The target was Cmr5, a type III-B CRISPR module-associated protein from Streptosporangiaceae, or possibly one domain of it: MLRRADHDLAAEAMRALDRIREVFPTGVVPPEVLTRVMGLPPMLRVSGVLPVLAFYAAKGKGNRKVDQAYGIVGSQLRAQIIGVLGWAEQGTPSLDLDFLKRLTEHLRRDPATTARITVRLEQFSAWLRRLAEALEKEQDLAKAARKADAGGEYDGNADV

The starting design was a 63-residue minibinder: SKREKLVRLFEKKFPRLAERLSDDEFDEVMKYVNKEYDFSDDDDDEDLEDAIDILEFFLDSKR

Here is the predicted structure of the unmutated complex.
Amino acid sequence: MLRRADHDLAAEAMRALDRIREVFPTGVVPPEVLTRVMGLPPMLRVSGVLPVLAFYAAKGKGNRKVDQAYGIVGSQLRAQIIGVLGWAEQGTPSLDLDFLKRLTEHLRRDPATTARITVRLEQFSAWLRRLAEALEKEQDLAKAARKADAGGEYDGNADV
Amino acid sequence: SKREKLVRLFEKKFPRLAERLSDDEFDEVMKYVNKEYDFSDDDDDEDLEDAIDILEFFLDSKR
């Protein structure tokens, strides 16, 4: 049975996934992006928030599909941190070195907030991964259905 | 197999990989990396480079 706190984080993860889908005109999220979502929980488990944020920020600087995927997911991590801190921020700006400098300086002055951010990102990432896995399966099924329609002999012709 | 091919490529970059990463840790990394890799003759260097960066992250995160 889900608790109220779990419903709030699931809703945050759904909104984040919707924002990710909005980056793409078709609403189809590429595998590169889904994989970077699914990698968050194991990375957070073996290290901590700051190493994961640094990795996504560094990888997100390029123009390759994989780089853009890190950037897209990194922006959602930034948005969650902004929410914990209560900072005012417009849109979904990039997770970048300037943000990390601001964050690191803040945590140095208020180290108790590190625990709050860690819990938020671990829980958010677990929900986002569950939703990304569901979306991946849905998109795979839709792709298979389009291939079957493109091969359409059974839908429009007598069977042999 | 895709796994065996990837392990050989990683061990070329990371000598003594088995000493640096447990089998369980490697399997966890490979769970997410394998979604990215098609080890056909036209391997995507971008995907391999990313897999190497991910593996390096896990190796660097160990104690």

The site was mostly helical, with a hydrophobic patch around target P42, M43, V46 and F55 and basic residues, including R36, K59 and R64, beside it. The binder's third helix laid aromatic side chains on the patch and acidic ones against the charges. Every structure and binding effect here was computed, and none was measured.

We begin with D50E/F57M. Binder D50 formed salt bridges with target R36 and K59, packed on V66 and hydrogen-bonded to Y70, while binder F57 lay against target M43, S47, P51, V52 and F55. Relative to the start, predicted binding deteriorated. No reliable pose emerged, and either replacement could have been responsible.

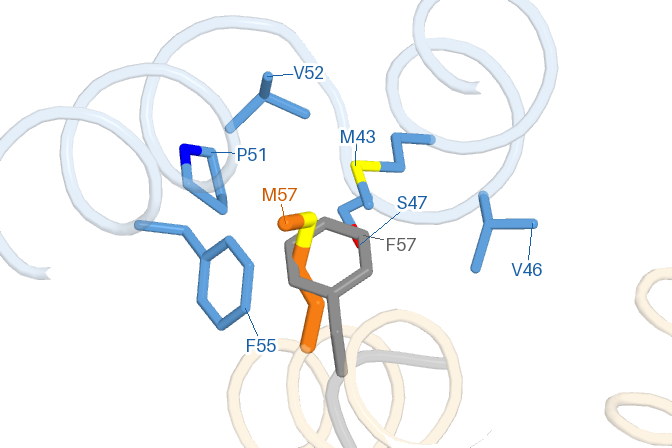
F57M beside target M43, P51 and F55, with the old side chain gray, the new one orange and target residues blue. Dashes in these pictures mark polar contacts in a single prediction; the text counts only contacts that most of the models share.

Next came E28Q/F58H. Binder E28 had no steady contact, and F58 rested on target P42, M43 and V46. This binder was predicted to stick worse than the start. Its placement was uncertain, but polar histidine may have suited those greasy neighbors poorly.

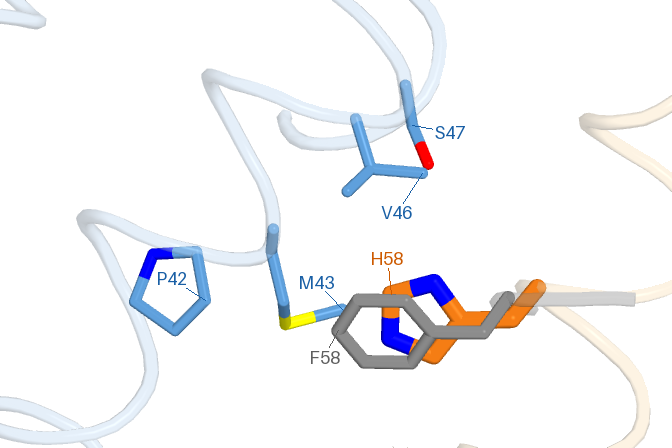
F58H beside target P42, M43 and V46.

D50H/S61I replaced the salt-bridging aspartate and a serine touching target V46. The model flagged it as probably looser than the start. It had no dependable pose; lost charge and added bulk were both possible causes.

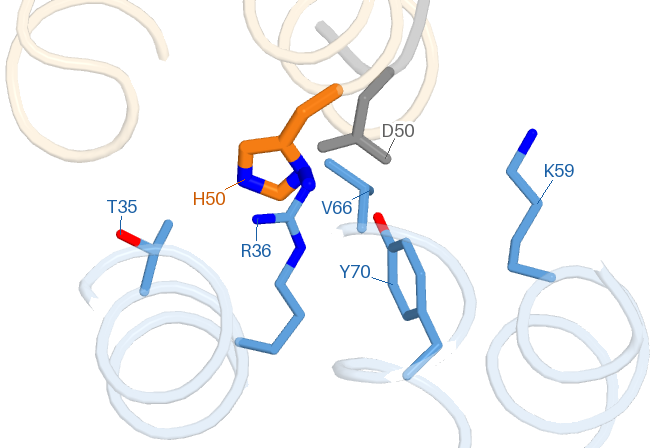
D50H beside target R36, K59 and Y70.

E28Q/D53R changed E28 again, along with an aspartate that leaned on target F55 and paired with K59. Computed binding declined. The model could not place the binder, though arginine facing lysine would plausibly repel.

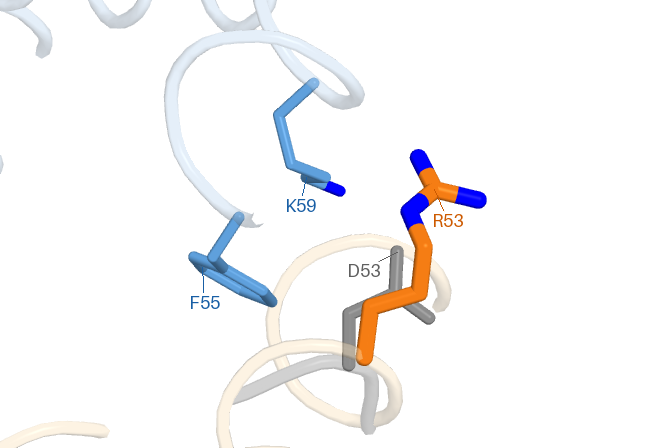
D53R, laid onto the earlier pose, beside target F55 and K59.

Round five tried F39L, on the second helix, where the phenylalanine made no steady contact. The variant was predicted to stick far better and became the current lead. Leucine made no steady contact either, but binder Y32 gained a hydrogen bond to target R45, and binder E36 reached target P42 and R129. Perhaps the smaller side chain let that helix settle differently.

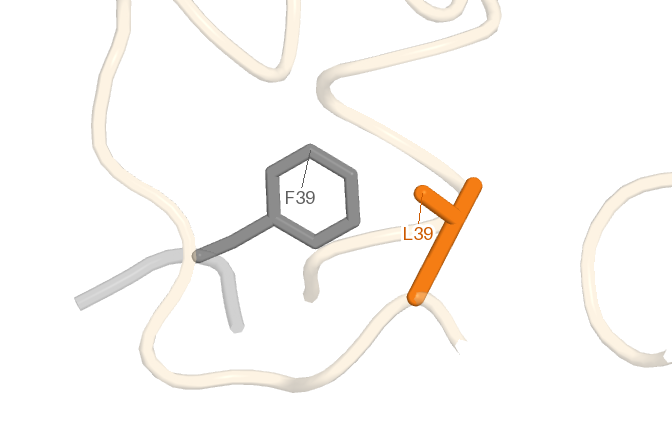
F39L, with the old binder laid onto the new pose and no target residue near enough to draw.

D41T altered a binder loop residue with no lasting target contact. It was flagged as probably far looser than the current lead. No trustworthy pose remained, and the contacts offered no explanation.

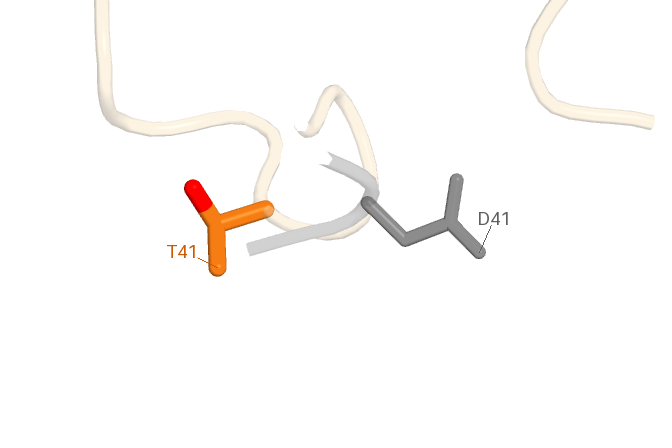
D41T, laid onto the earlier pose, with no target residue near enough to draw.

D50E/S61T lengthened the acid between target R36 and K59 and branched the serine near V46. Predicted binding deteriorated sharply. Without a credible pose, the two effects could not be separated.

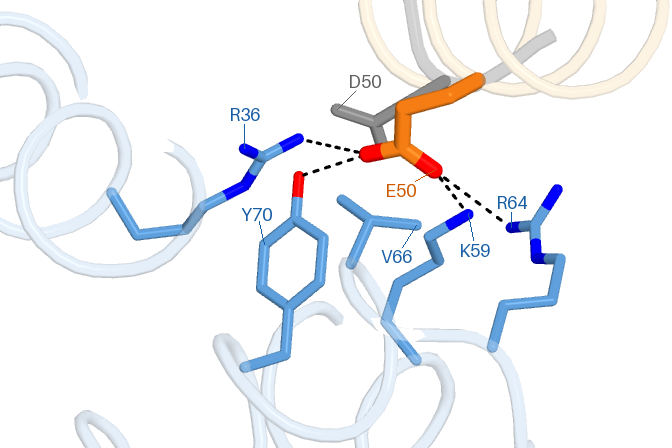
D50E beside target R36, K59 and Y70.

D41T/D50E combined the replacements at the loop and the salt-bridging aspartate. This binder was expected to stick far worse than the current lead. Its pose was unresolved, and D41T alone had already done similar damage.

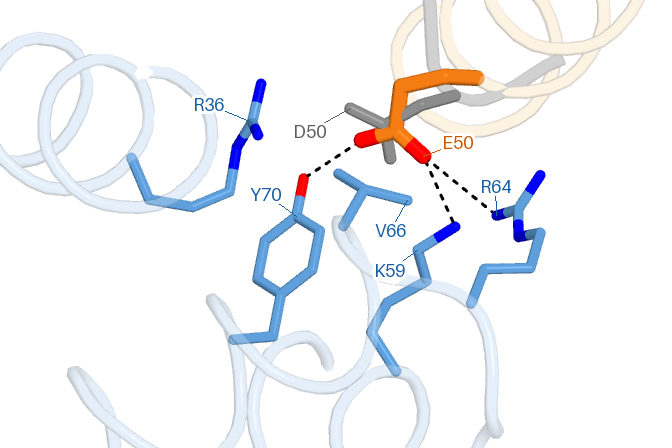
D50E near target R36, K59 and R64.

D50E/R63S changed the same bridging aspartate and the binder's terminal arginine, which had no steady contact. The model marked it as probably much looser. It could not settle on a pose, and suspicion fell on the recurring glutamate.

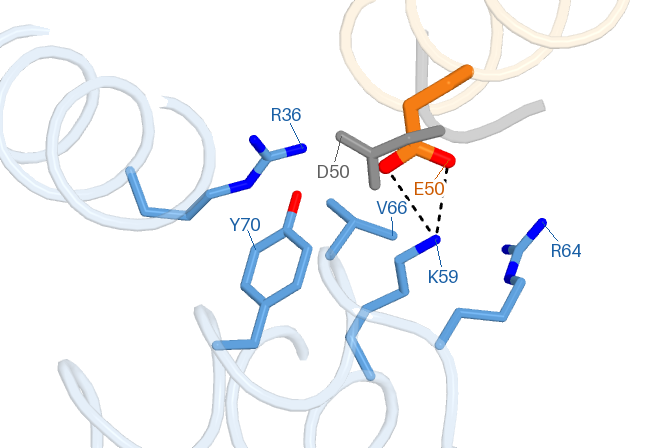
D50E near target K59, V66 and Y70.

K35R/D50E paired that change at D50 with one at a binder lysine that no longer held its starting salt bridge to target E136. Computed binding fell steeply, again with no reliable pose. Glutamate's extra length may have fitted this lead poorly, though it was never tried alone.

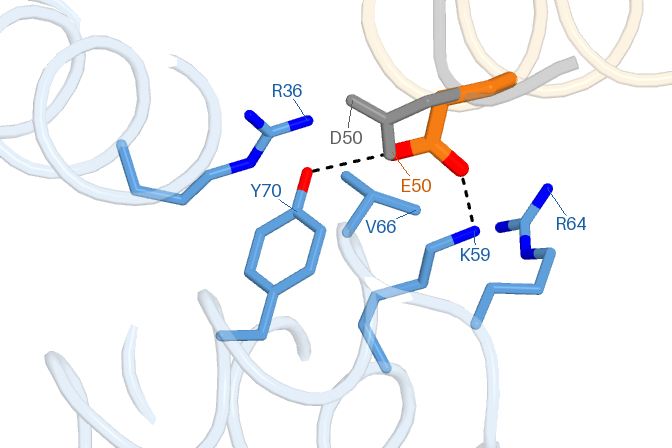
D50E among target R36, R64 and V66.

P15A/K31D changed residues on the binder's first and second helices, neither in steady contact. The variant was predicted to stick better and became the current lead. The new residues also stayed clear of the target, but the pose shifted: binder E28 reached target P42 and formed a salt bridge with R45, while the contacts gained in round five disappeared. The benefit was presumably indirect, and neither replacement could be credited alone.

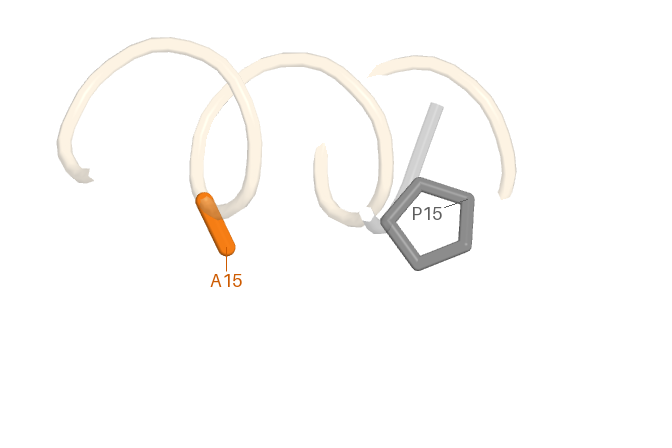
P15A, with the old binder laid onto the new pose and no target residue near enough to draw.

F57I/F58M replaced both rings on the hydrophobic patch, which together spanned target P42 to F55. It was flagged as probably far looser. Binder I57 only grazed target M43, S47 and P51, and M58 kept M43 and V46 but lost P42. Greasiness was apparently insufficient without the breadth of the rings.

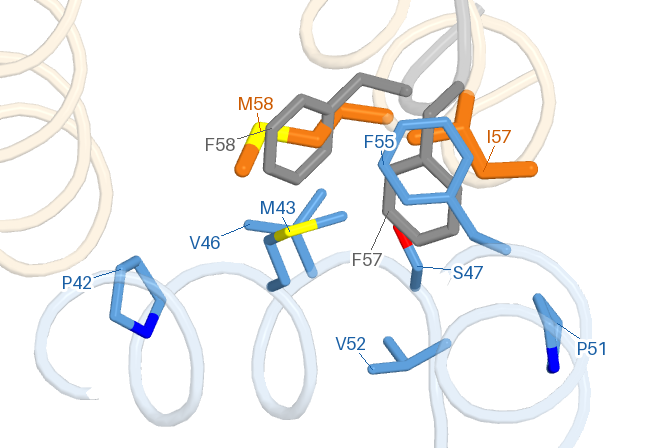
F57I/F58M against target P42, M43, V46 and F55.

Round thirteen was K35R/S61T. By now binder K35 just brushed target E133, while S61 hydrogen-bonded to target S47 and rested on P51. Predicted binding improved, making this the current lead. Threonine kept the serine's contacts, while arginine hydrogen-bonded to target T35, packed on M38 and formed a salt bridge with E136. Arginine's reach may have helped, though neither replacement was isolated.

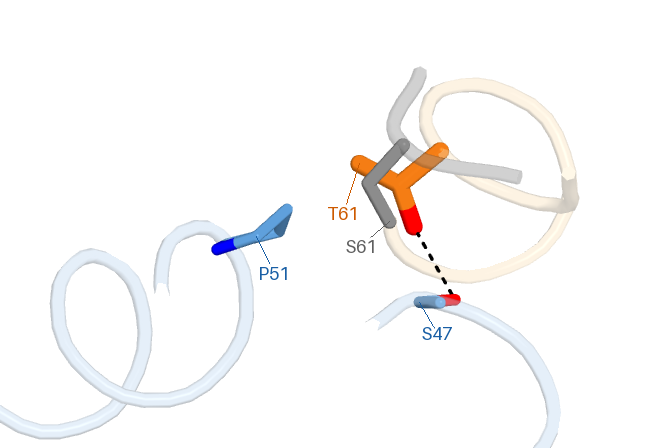
S61T beside target S47 and P51.

F57L changed only the ring nestled among target M43, S47, P51, V52 and F55. This binder was predicted to stick far worse. No dependable pose survived, suggesting that leucine, like isoleucine and methionine, could not cover enough of the patch.

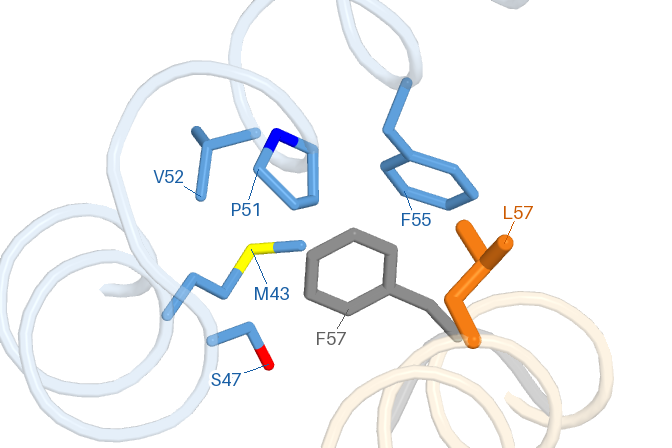
F57L, laid onto the earlier pose, beside target M43, P51 and F55.

R35Y/D53L replaced the binder's partners for target E136 and K59. The model flagged it as probably far looser. Tyrosine found no steady contact, leucine scarcely reached target F55 and K59, and binder E46 and E49 lost hold of target R64. Removing charge pairs on both helices likely loosened the interface.

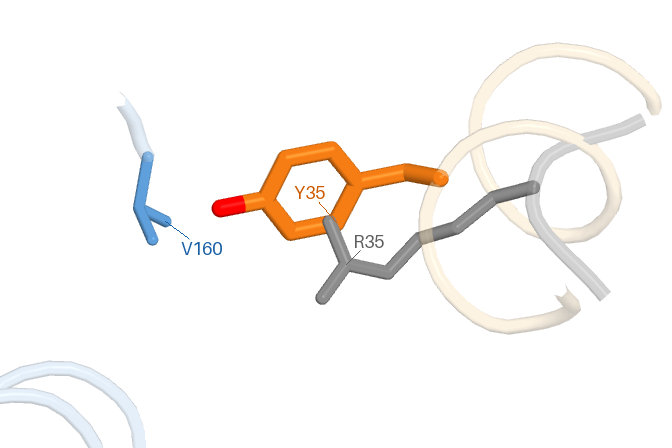
R35Y, with the old binder laid onto the new pose, near target V160.

E28Y replaced a glutamate that now lay on target P42 and paired with R45 and R129. Computed binding deteriorated. Tyrosine packed against target P41, P42 and R45, but that evidently did not repay the lost salt bridges.

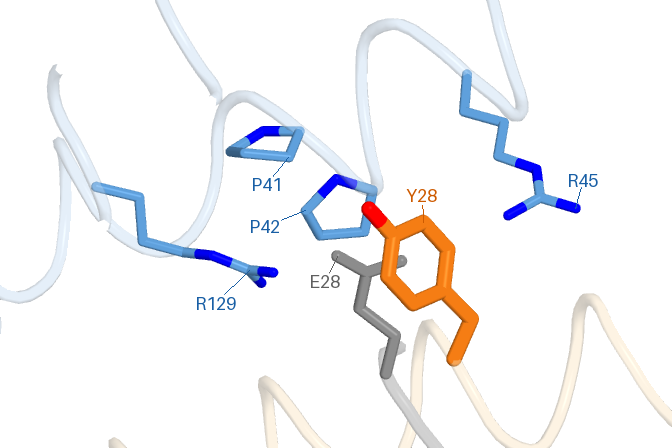
E28Y beside target P41, P42, R45 and R129.

Y32A/D50Q removed a binder ring lying across target T35, G39, P42 and M43, and neutralized the acid between R36 and K59. The variant was expected to stick far worse. It had no credible pose, and lost packing, lost charge or both could have been the cause.

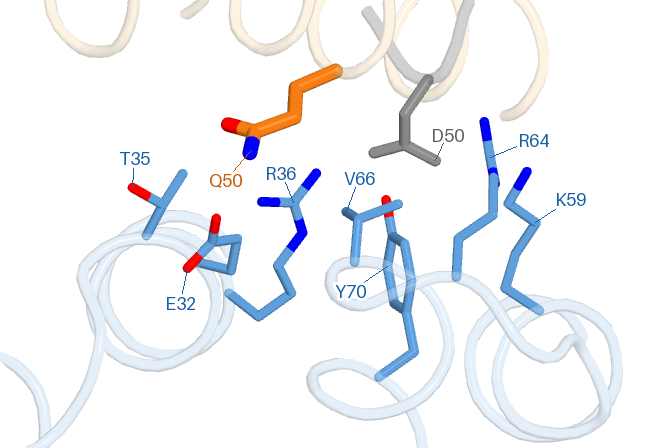
D50Q beside target R36, K59 and Y70.

D38A/D47A removed two binder acids: D38 had no steady contact, and D47 sat close to the like charge of target E32. It was flagged as probably tighter and became the current lead. Binder A38 stayed clear, A47 lightly touched target V66, and binder Y32 slipped off target P42. Relief of repulsion was a plausible reason, although D38A may have contributed.

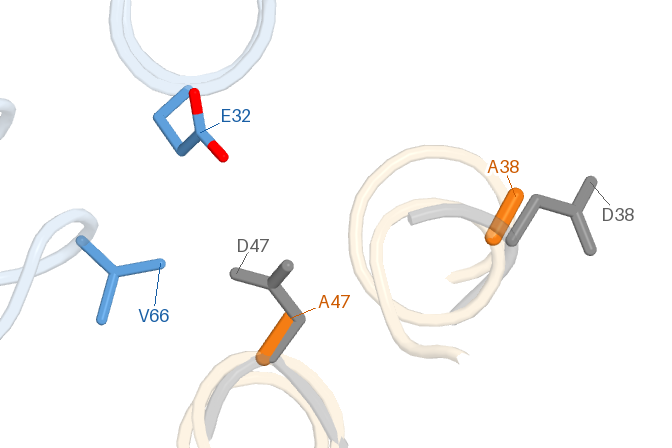
D38A/D47A with target E32 and V66.

L9K/D50E changed a first-helix leucine without steady contact and the aspartate bridging target R36 and K59. Predicted binding stayed about the same, so the current lead stood. Lysine made no steady contact. Glutamate kept target K59, V66 and Y70 and traded R36 for R64, but approached the like charge of D67, while binder E49 lost R64. In this background, gains and losses seemed to cancel.

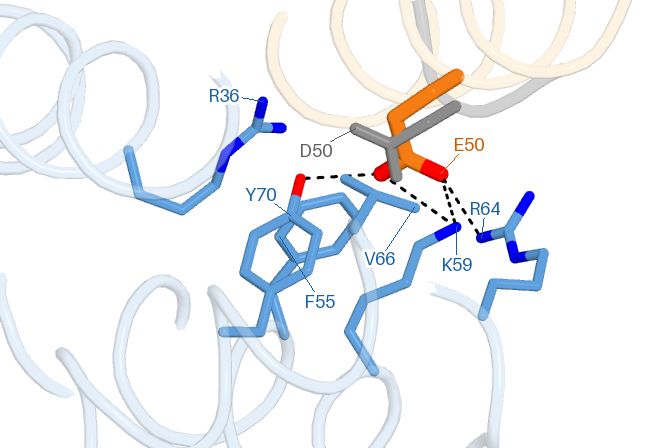
D50E beside target R36, K59, R64 and Y70.

The best design overall came from round eighteen and carried P15A/K31D/K35R/D38A/F39L/D47A/S61T. It was predicted to bind far better than the start, with a confidently modelled interface in which binder L39 now rested on target P31, E32 and T35.

Its sequence was: SKREKLVRLFEKKFARLAERLSDDEFDEVMDYVNREYALSDDDDDEALEDAIDILEFFLDTKR

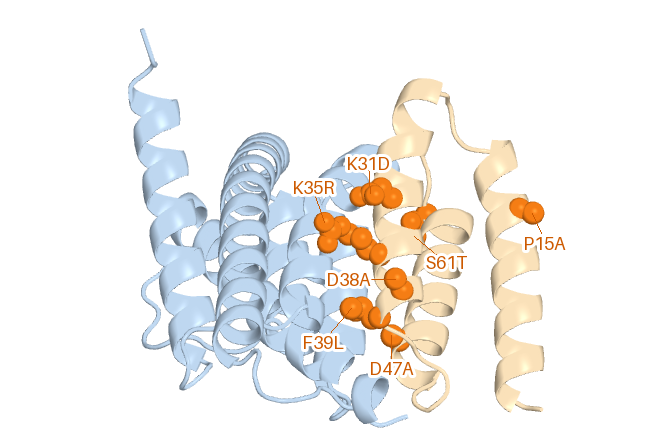
The final complex, with the target pale blue, the binder pale orange and side chains differing from the start as orange spheres.

So what did this target want? The predictions favored aromatic rings on its hydrophobic patch, most clearly binder F57, with F58 and Y32 alongside. Around them they favored matched charges: binder E28 against target R45 and R129, D50 against R36 and K59, D53 against K59, and R35 against E136. A small hydroxyl side chain at binder 61 suited target S47. Away from the core, they favored leucine over phenylalanine at binder 39 and aspartate over threonine at 41.

They argued against aliphatic replacements for F57, against neutralizing or reversing the paired charges, and more tentatively against an acid near target E32. Glutamate at binder 50 was at best tolerated, leaving aspartate the safer predicted choice.